Student: The target is the Peptidase inhibitor I78 family protein from Alphaproteobacteria, with this sequence: MALANGGGTGMREPQPPIDGPDTCGAAAFVELVGQPAAALEGLSFDGPVRVIGPRQAVTMDFLPQRINFLVDDAGVITRIRCG
The starting binder is a nanobody, numbered like the target straight along its chain: QVQLQESGGGLVQAGGSLRLSCAASGGALLIIYVAWFRQAPGKAREFAAGISRITGTTDYEDSVKGRFTISRDNAKNTMYLQMNSLKPEDTAVYYCAAANELTKEKFKDASFYQYWGKGTQVTVSS

Computed backbone of the complex, before any changes:
Amino acid sequence: MALANGGGTGMREPQPPIDGPDTCGAAAFVELVGQPAAALEGLSFDGPVRVIGPRQAVTMDFLPQRINFLVDDAGVITRIRCG
Amino acid sequence: QVQLQESGGGLVQAGGSLRLSCAASGGALLIIYVAWFRQAPGKAREFAAGISRITGTTDYEDSVKGRFTISRDNAKNTMYLQMNSLKPEDTAVYYCAAANELTKEKFKDASFYQYWGKGTQVTVSS
């Protein structure tokens, strides 16, 4: 895909910082997207928290108030999802 | 895969002390709550103490409060359990367990934890 000045969008993969409805207060943590998971150390959370690797299986339950920090293979936070 | 290695178990006289260590490898950044469970002969595995890797909050079973202290060294990916004033009733295999989730209510349930060490024997003689 060319990135010429008249080309418009170049992204094939939209990645909003919060994936889906924010039922868990995820907006407070959007600045952590792009940072390593170690950035979570020292923070406080009112509800359940989960860190999920790119191929990690998780429990099948759904908790709207749970904050899920999705990380890539390097351990960098790529998205936040409630559930 | 996350791997957990316990050390520090052994035989000790009642009233004595031991310090257990649990070192994590193979994806330790995914671990956010770590706990010690113990299993005495003929009994179910039960929660003893746990600590959040990210908040530092600690949780203790009532029978060990004031005698056991859990701590962490995140730089070494290691959790410690200092066990003082040991009693014969503390005799058990002690297991390190880890979860990629932090919760206020489920941490006492063994099914909450995805990763388990092989256990280390603690024997307290009278």
The structures here, and the effects read from their interfaces, are all computed predictions, not measurements.
The first step makes two changes to the binder, L30G in CDR1 and I54L in CDR2. What happens?

Tutor: Predicted affinity is lower, so the starting design stays as the baseline. There, the binder's L30 packs on the target's G53, while I54 packs on the target's L40 and F45 and makes a backbone H-bond to G42. With both changes in place, the model no longer settles on a trustworthy pose, so the new contacts can't be read. Glycine removes the whole L30 side chain, whereas leucine keeps I54 greasy and about the same size. That may point to L30G, but the pair doesn't separate them.

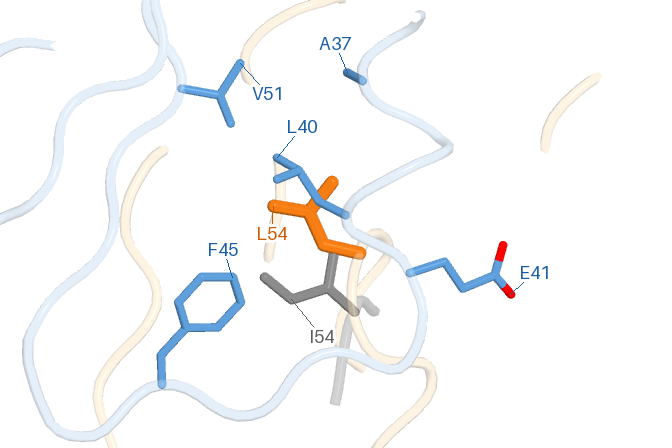
I54L in close-up, with the old side chain gray, the new one orange and the target's A37, L40, E41, F45 and V51 blue. In every panel, a dashed line is a polar contact in that particular model; the text goes by what most predictions agree on, which may be fewer bonds.

Student: Next come L102V and K106P, both in CDR3, on the same baseline. How does this pair do?

Tutor: Predicted affinity is much lower, and the baseline is kept. Before the change, L102 makes a backbone H-bond to the target's V49, in a strand at the heart of the site, and K106 has no lasting contact with the target. Afterwards the predicted complex is too uncertain to say what either residue touches. Proline stiffens a backbone, so K106P may disturb the shape of the loop, but this step alone can't assign the blame.

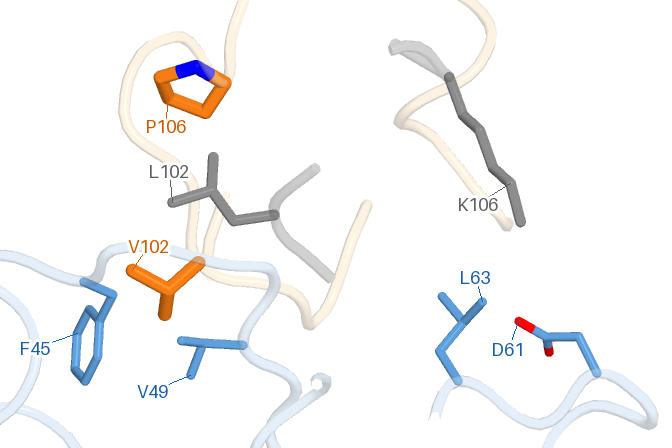
L102V/K106P, shown with the target's F45, V49, D61 and L63.

Student: What about a single change in CDR1, I32G? In the baseline, I32 packs on the target's V49, R50 and V51.

Tutor: It makes predicted affinity much lower, and the baseline doesn't move. Those three target residues are neighbours in one strand, and I32 lays a greasy side chain against them. Glycine has no side chain to offer in its place, which is a likely reason for the loss. The prediction with G32 is too unsure for its contacts to be described.

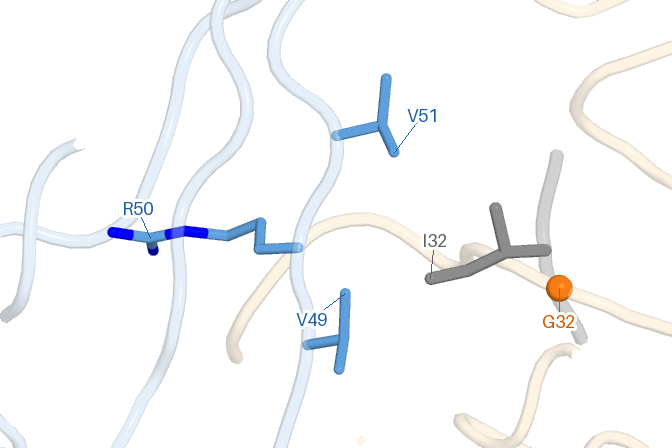
I32G, shown with the target's V49, R50 and V51.

Student: The same position changes again, now to tyrosine, together with a CDR3 change: I32Y/L102P. What is the result?

Tutor: Much lower predicted affinity again, with the baseline unchanged. The step puts two things at risk: I32's packing on the target's V49, R50 and V51, and L102's backbone H-bond to V49. No dependable arrangement emerges for Y32 or P102. Proline restricts the backbone at exactly the residue that uses its backbone to hold the target, so L102P could well be costly. Still, the two changes came together, and tyrosine's share is unknown.

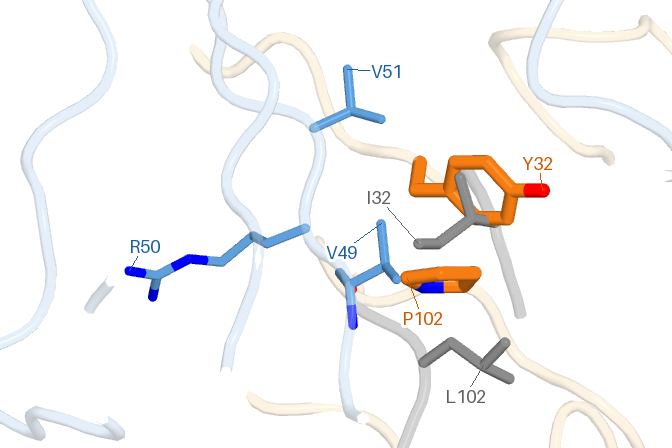
I32Y/L102P, shown with the target's V49, R50 and V51.

Student: Now L102V is tried by itself on the baseline. Does it matter?

Tutor: Predicted affinity is essentially unchanged, so L102V isn't carried forward. The binder's L102 makes a backbone H-bond to the target's V49, and V102 makes the same one. Since that contact belongs to the backbone, trimming the side chain may simply matter little. This also sheds light on the earlier L102V/K106P step: as L102V is neutral alone, the loss there probably came from K106P, or from the two acting together.

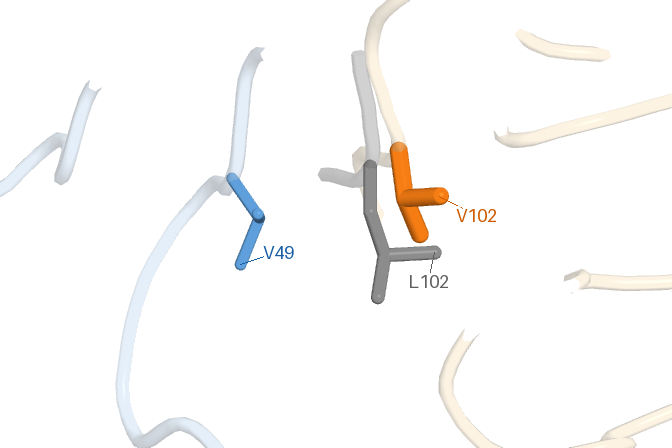
L102V, shown with the target's V49.

Student: Next is a pair across two loops, L29D in CDR1 and I54A in CDR2. In the baseline, L29 only grazes the target's V51. What does the pair do?

Tutor: Predicted affinity drops a long way, and the baseline stands. I54 has more to lose than L29: it packs on the target's L40 and F45, and its backbone H-bonds to G42. Alanine is much smaller than isoleucine, so it would fill that greasy contact poorly, while L29D puts a charge where a greasy residue sat. Either could hurt, and the step doesn't tell them apart. The model gives no reliable contacts for D29 or A54.

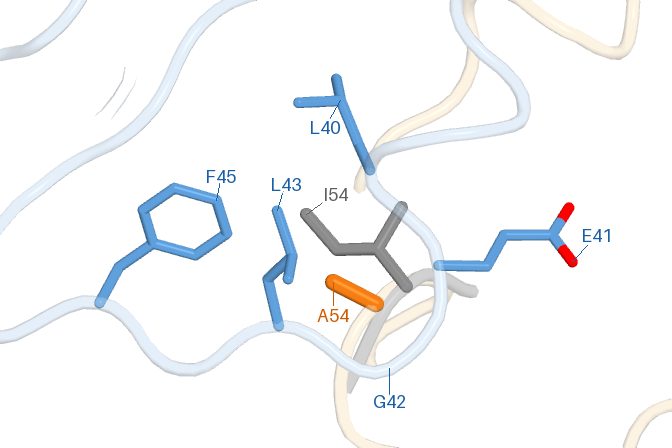
I54A, laid onto the earlier design's pose, with the target's L40, E41, G42, L43 and F45.

Student: Then I54T, alone on the same baseline. How does threonine fare at that CDR2 position?

Tutor: Predicted affinity is lower, and I54 stays. Here the effect belongs to one residue. Isoleucine packs on the target's L40 and F45; threonine is smaller and carries a polar hydroxyl, so it probably suits that greasy patch less well. The pose with T54 is not predicted clearly enough to show whether the backbone H-bond to the target's G42 survives.

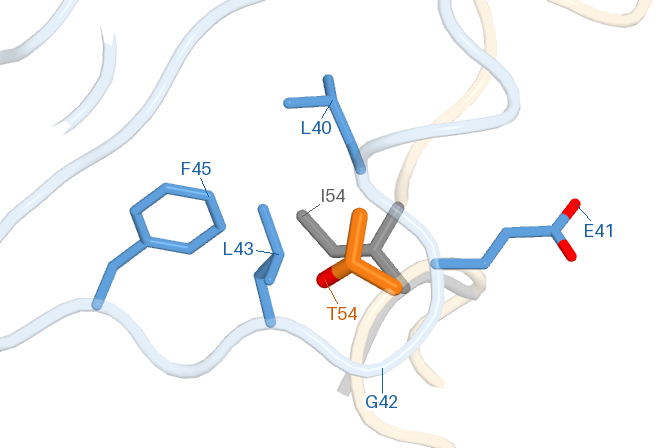
I54T, shown with the target's L40, E41, G42, L43 and F45.

Student: Two CDR3 changes follow, K104R and Y115M. The K104 side chain H-bonds to the backbone of the target's D46, and Y115 H-bonds to the target's Q56. What happens?

Tutor: Predicted affinity hardly moves, and the baseline is kept. Both H-bonds disappear: neither R104 nor M115 holds a lasting contact with the target. That suggests the two contacts add little to the prediction, at least when they are lost together. Arginine does preserve the positive charge of lysine, which may help to keep the result level.

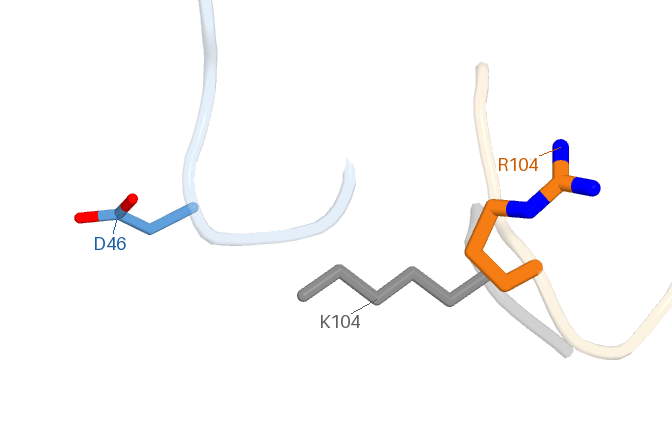
K104R, shown with the target's D46.

Student: In CDR2, T55D comes next, again on the starting design. T55 has only slight contact with the target's L43 and F45. What does aspartate do?

Tutor: Predicted affinity is higher, so T55D is carried forward and the design with D55 becomes the baseline. The contacts don't explain the gain. D55 is as lightly placed as T55 was, now brushing the target's G42 and L43, with no H-bond or salt bridge to account for the improvement. The change swaps a neutral polar side chain for a negatively charged one, but how that helps is left open.

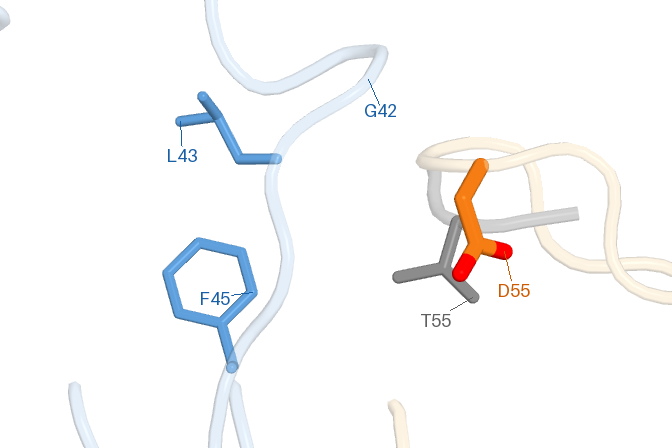
T55D, shown with the target's G42, L43 and F45.

Student: On this new baseline, I32N in CDR1 is joined by E101Y in CDR3. How do they do?

Tutor: Predicted affinity is much lower, and the D55 design remains the baseline. In it, I32 packs on the target's V49 and V51, while E101 packs on the target's R50 and forms a salt bridge with R66. Asparagine is polar where a greasy residue was, and tyrosine lacks the negative charge that pairs with R66. Both losses are plausible causes, but they can't be weighed separately, and the new pose is too doubtful to give contacts.

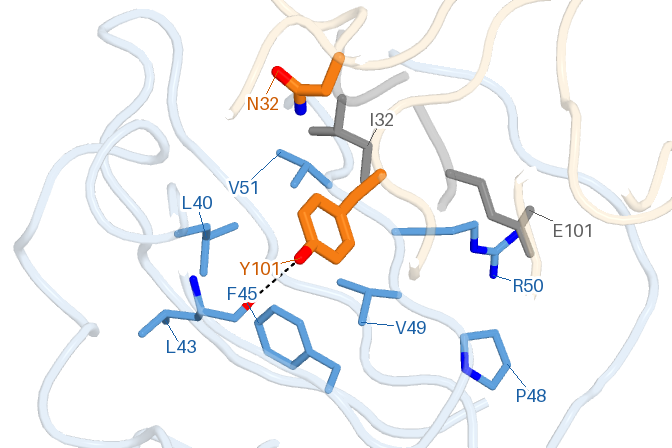
I32N/E101Y, shown with the target's L40, L43, F45, P48, V49, R50 and V51.

Student: K104V is next, a single CDR3 change. In the current baseline, K104 no longer has a steady contact with the target. Does valine change anything?

Tutor: It does: predicted affinity is lower, and K104 is kept. The contacts can't say why, because V104 has no steady contact either. One difference is charge. Valine removes lysine's positive charge, whereas arginine, which kept it, was tolerated in the earlier pair. A positive charge may therefore be useful here without any particular contact, though that is only a tentative reading.

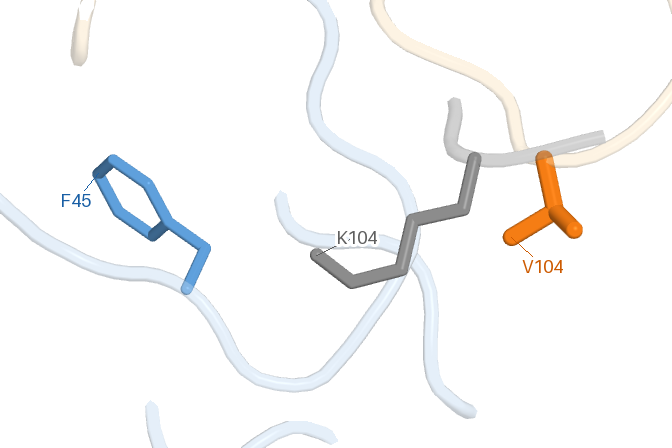
K104V, shown with the target's F45.

Student: Now L30G returns, this time with N100Y in CDR3. What do the predictions say?

Tutor: Predicted affinity is much lower, so the baseline holds. N100 is a busy residue: its backbone H-bonds to the target's V51, its side chain H-bonds to the backbone of V51 and to Q56, and it also packs on Q56. L30 packs on the target's G53. Tyrosine is far bulkier than asparagine and may not fit in so close a spot, but L30G could contribute too. Neither new residue can be placed with confidence.

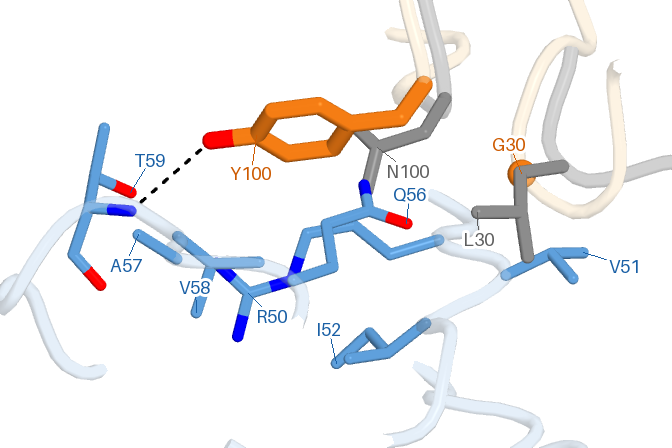
L30G/N100Y, shown with the target's R50, V51, I52, Q56, A57, V58 and T59.

Student: Another aromatic goes into that position, N100F, paired with Y115N. In the baseline, Y115 H-bonds to the target's Q56. What is the effect?

Tutor: Predicted affinity is lower, and neither change is kept. This time the contacts can be read. F100 keeps the backbone H-bond to the target's V51 and the packing on Q56, but the side-chain H-bonds to the V51 backbone and to Q56 are gone. N115 has no steady contact, so its H-bond to Q56 goes as well. I32 gains packing on R50, which evidently doesn't make up for the losses. Phenylalanine's side chain can't replace asparagine's H-bonds, a likely part of the cost, though Y115N may share in it.

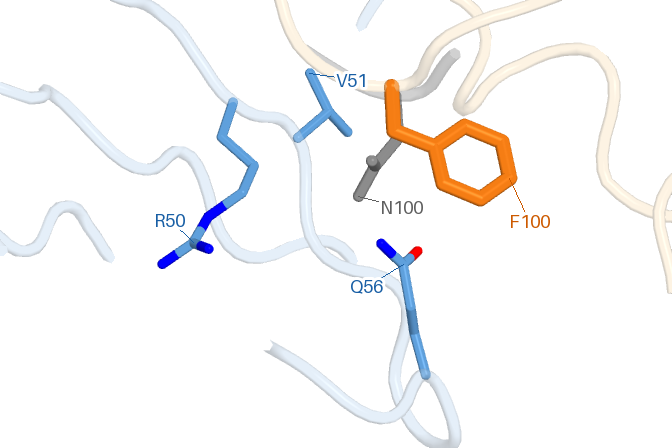
N100F, shown with the target's R50, V51 and Q56.

Student: E101R/L102V comes next, two neighbours in CDR3. How does it turn out?

Tutor: Predicted affinity is much lower, and the baseline is unchanged. E101 packs on the target's R50 and has a salt bridge with R66. Arginine reverses the charge, setting positive against positive, which probably accounts for much of the damage. L102V was neutral by itself on the starting design, which also shifts suspicion towards E101R, although the pair was not split here. The model can't place the two new residues reliably.

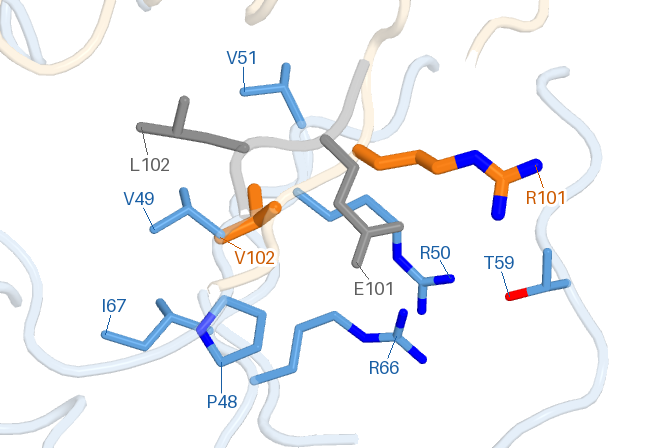
E101R/L102V, laid onto the earlier design's pose, with the target's P48, V49, R50, V51, T59, R66 and I67.

Student: In CDR1, L29F is combined with L102M in CDR3. L29 has only light contact with the target's A37, V51, A74 and G75. What happens?

Tutor: Predicted affinity is higher, and both changes enter the baseline, which now has F29, D55 and M102. F29 packs on the target's V71, A74 and G75, where L29 had merely skimmed the surface. M102 keeps the backbone H-bond to V49. L30 loses its packing on G53, yet the balance is still favourable. A larger, aromatic side chain covering more of that greasy edge is a reasonable explanation, but L102M came along with it and its part is unproven.

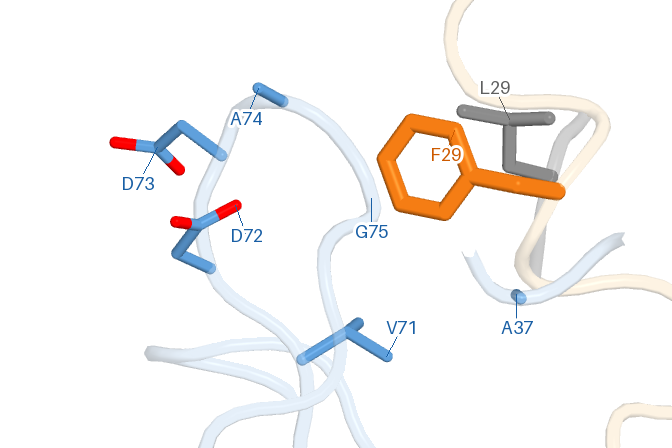
L29F, shown with the target's A37, V71, D72, D73, A74 and G75.

Student: Next is Q114N in CDR3, on this updated baseline. Q114 has no steady contact with the target. Does shortening it matter?

Tutor: Predicted affinity stays about level, so Q114 is retained. N114 brushes the target's Q56, but nothing firm forms. Asparagine is a slightly shorter version of glutamine with the same polar group, so a small effect at a position with so little contact is unsurprising.

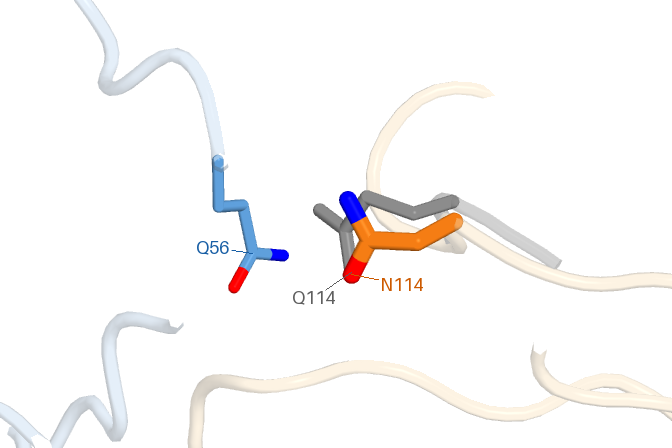
Q114N, shown with the target's Q56.

Student: I54L is now tried without any partner. What does leucine do in CDR2?

Tutor: There is no real change in predicted affinity, and I54 remains in the baseline. L54 repeats what I54 does: it packs on the target's L40 and F45 and keeps the backbone H-bond to G42. Leucine and isoleucine are equally greasy and alike in size, which fits the result. In the earlier L30G/I54L step, then, L30G becomes the likelier source of the loss, with the caution that the baseline has changed since.

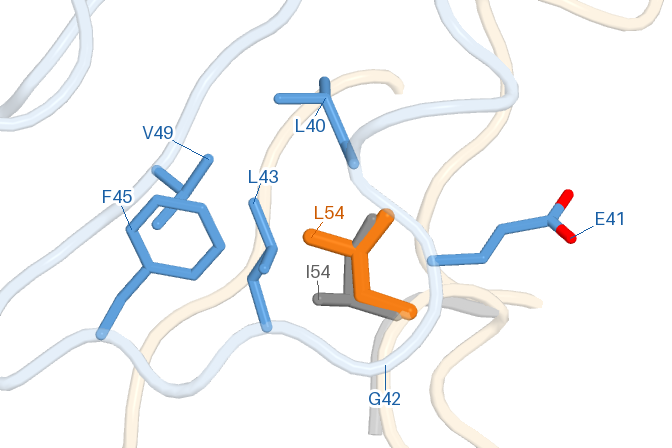
I54L on the updated baseline, shown with the target's L40, E41, G42, L43, F45 and V49.

Student: N100L follows, also a single change. N100 H-bonds to the target's V51 through its backbone, and to the V51 backbone through its side chain. What is the outcome?

Tutor: Predicted affinity is much lower, and N100 stays. L100 keeps the backbone H-bond and even gains packing on the target's Q56, but the side-chain H-bond to V51's backbone is lost. Leucine has no polar group with which to make it, the likeliest reason for the drop. With no second change involved, this is the clearest sign that the asparagine side chain itself matters.

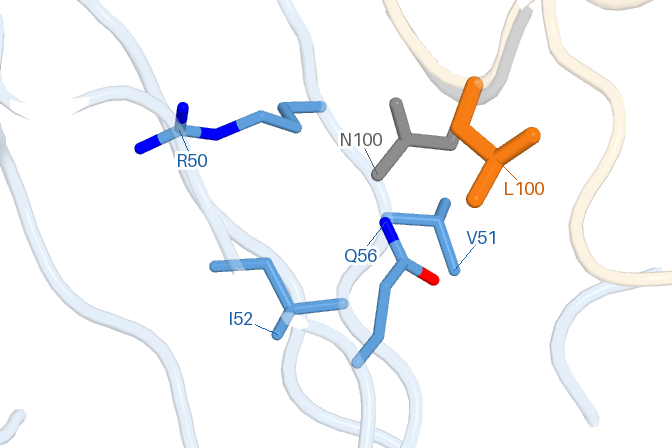
N100L, shown with the target's R50, V51, I52 and Q56.

Student: Then I32L in CDR1 goes in with M102V in CDR3. In the baseline, I32 packs on the target's V51 and M102 makes the backbone H-bond to V49. What do these two do?

Tutor: Predicted affinity is higher, and both are adopted. L32 packs on the target's V49, R50 and V51, a broader contact than I32 had, while V102 keeps the backbone H-bond to V49. Around them, I54 trades packing on L40 for packing on V49, and N100 gains packing on R50. Leucine's differently branched side chain may suit the strand better, but the gain belongs to the pair.

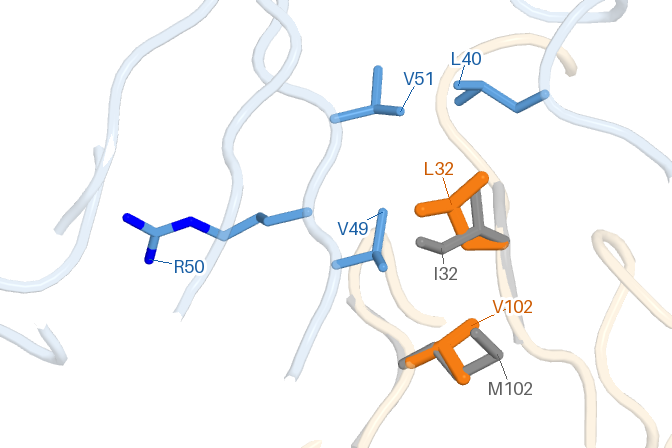
I32L/M102V, shown with the target's L40, V49, R50 and V51.

Student: Which design is the best overall, and how does it compare with the start?

Tutor: It is the one just reached, carrying L29F, I32L, T55D and L102V, and its predicted affinity is much higher than the starting design's. Its sequence is: QVQLQESGGGLVQAGGSLRLSCAASGGAFLILYVAWFRQAPGKAREFAAGISRIDGTTDYEDSVKGRFTISRDNAKNTMYLQMNSLKPEDTAVYYCAAANEVTKEKFKDASFYQYWGKGTQVTVSS

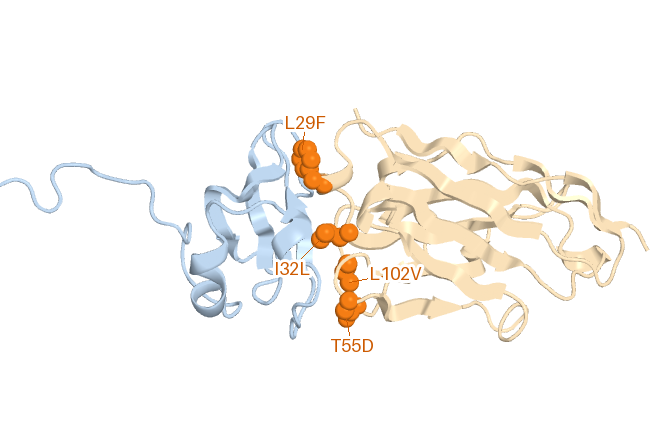
The whole final complex, with the target pale blue, the binder pale orange and the side chains that differ from the start as orange spheres.

Student: So what does this target want from a binder?

Tutor: The predictions favor a greasy CDR1 and CDR2 with a polar, charged CDR3 beside them. At position 32, a greasy side chain should lie along the target's V49, R50 and V51; leucine is in the best design, and glycine is costly. At 29, phenylalanine over V71, A74 and G75 looks favourable, though it was tested only alongside L102M. At 54, isoleucine or leucine works against the greasy surface around F45, while threonine is worse, and alanine did badly in a pair.

In CDR3, keep N100, whose backbone and side chain both hold V51: leucine there is costly, and both aromatics failed in pairs. Keep a negative charge at 101 to face R50 and R66; tyrosine and arginine both did badly, though never alone. Position 102 accepts leucine, valine or methionine so long as its backbone can reach V49, and proline is best avoided there and probably at 106. Keep a positive charge at 104, with less certainty about why.

Aspartate at 55 is favoured even though its contacts don't explain it. R53 was never varied, but its salt bridge with the target's E41 is present at both start and finish, so it is sensible to leave it alone. L30G is best avoided too, as both pairs containing it did worse. Positions 114 and 115 seem more forgiving, with Y115 tested only in pairs.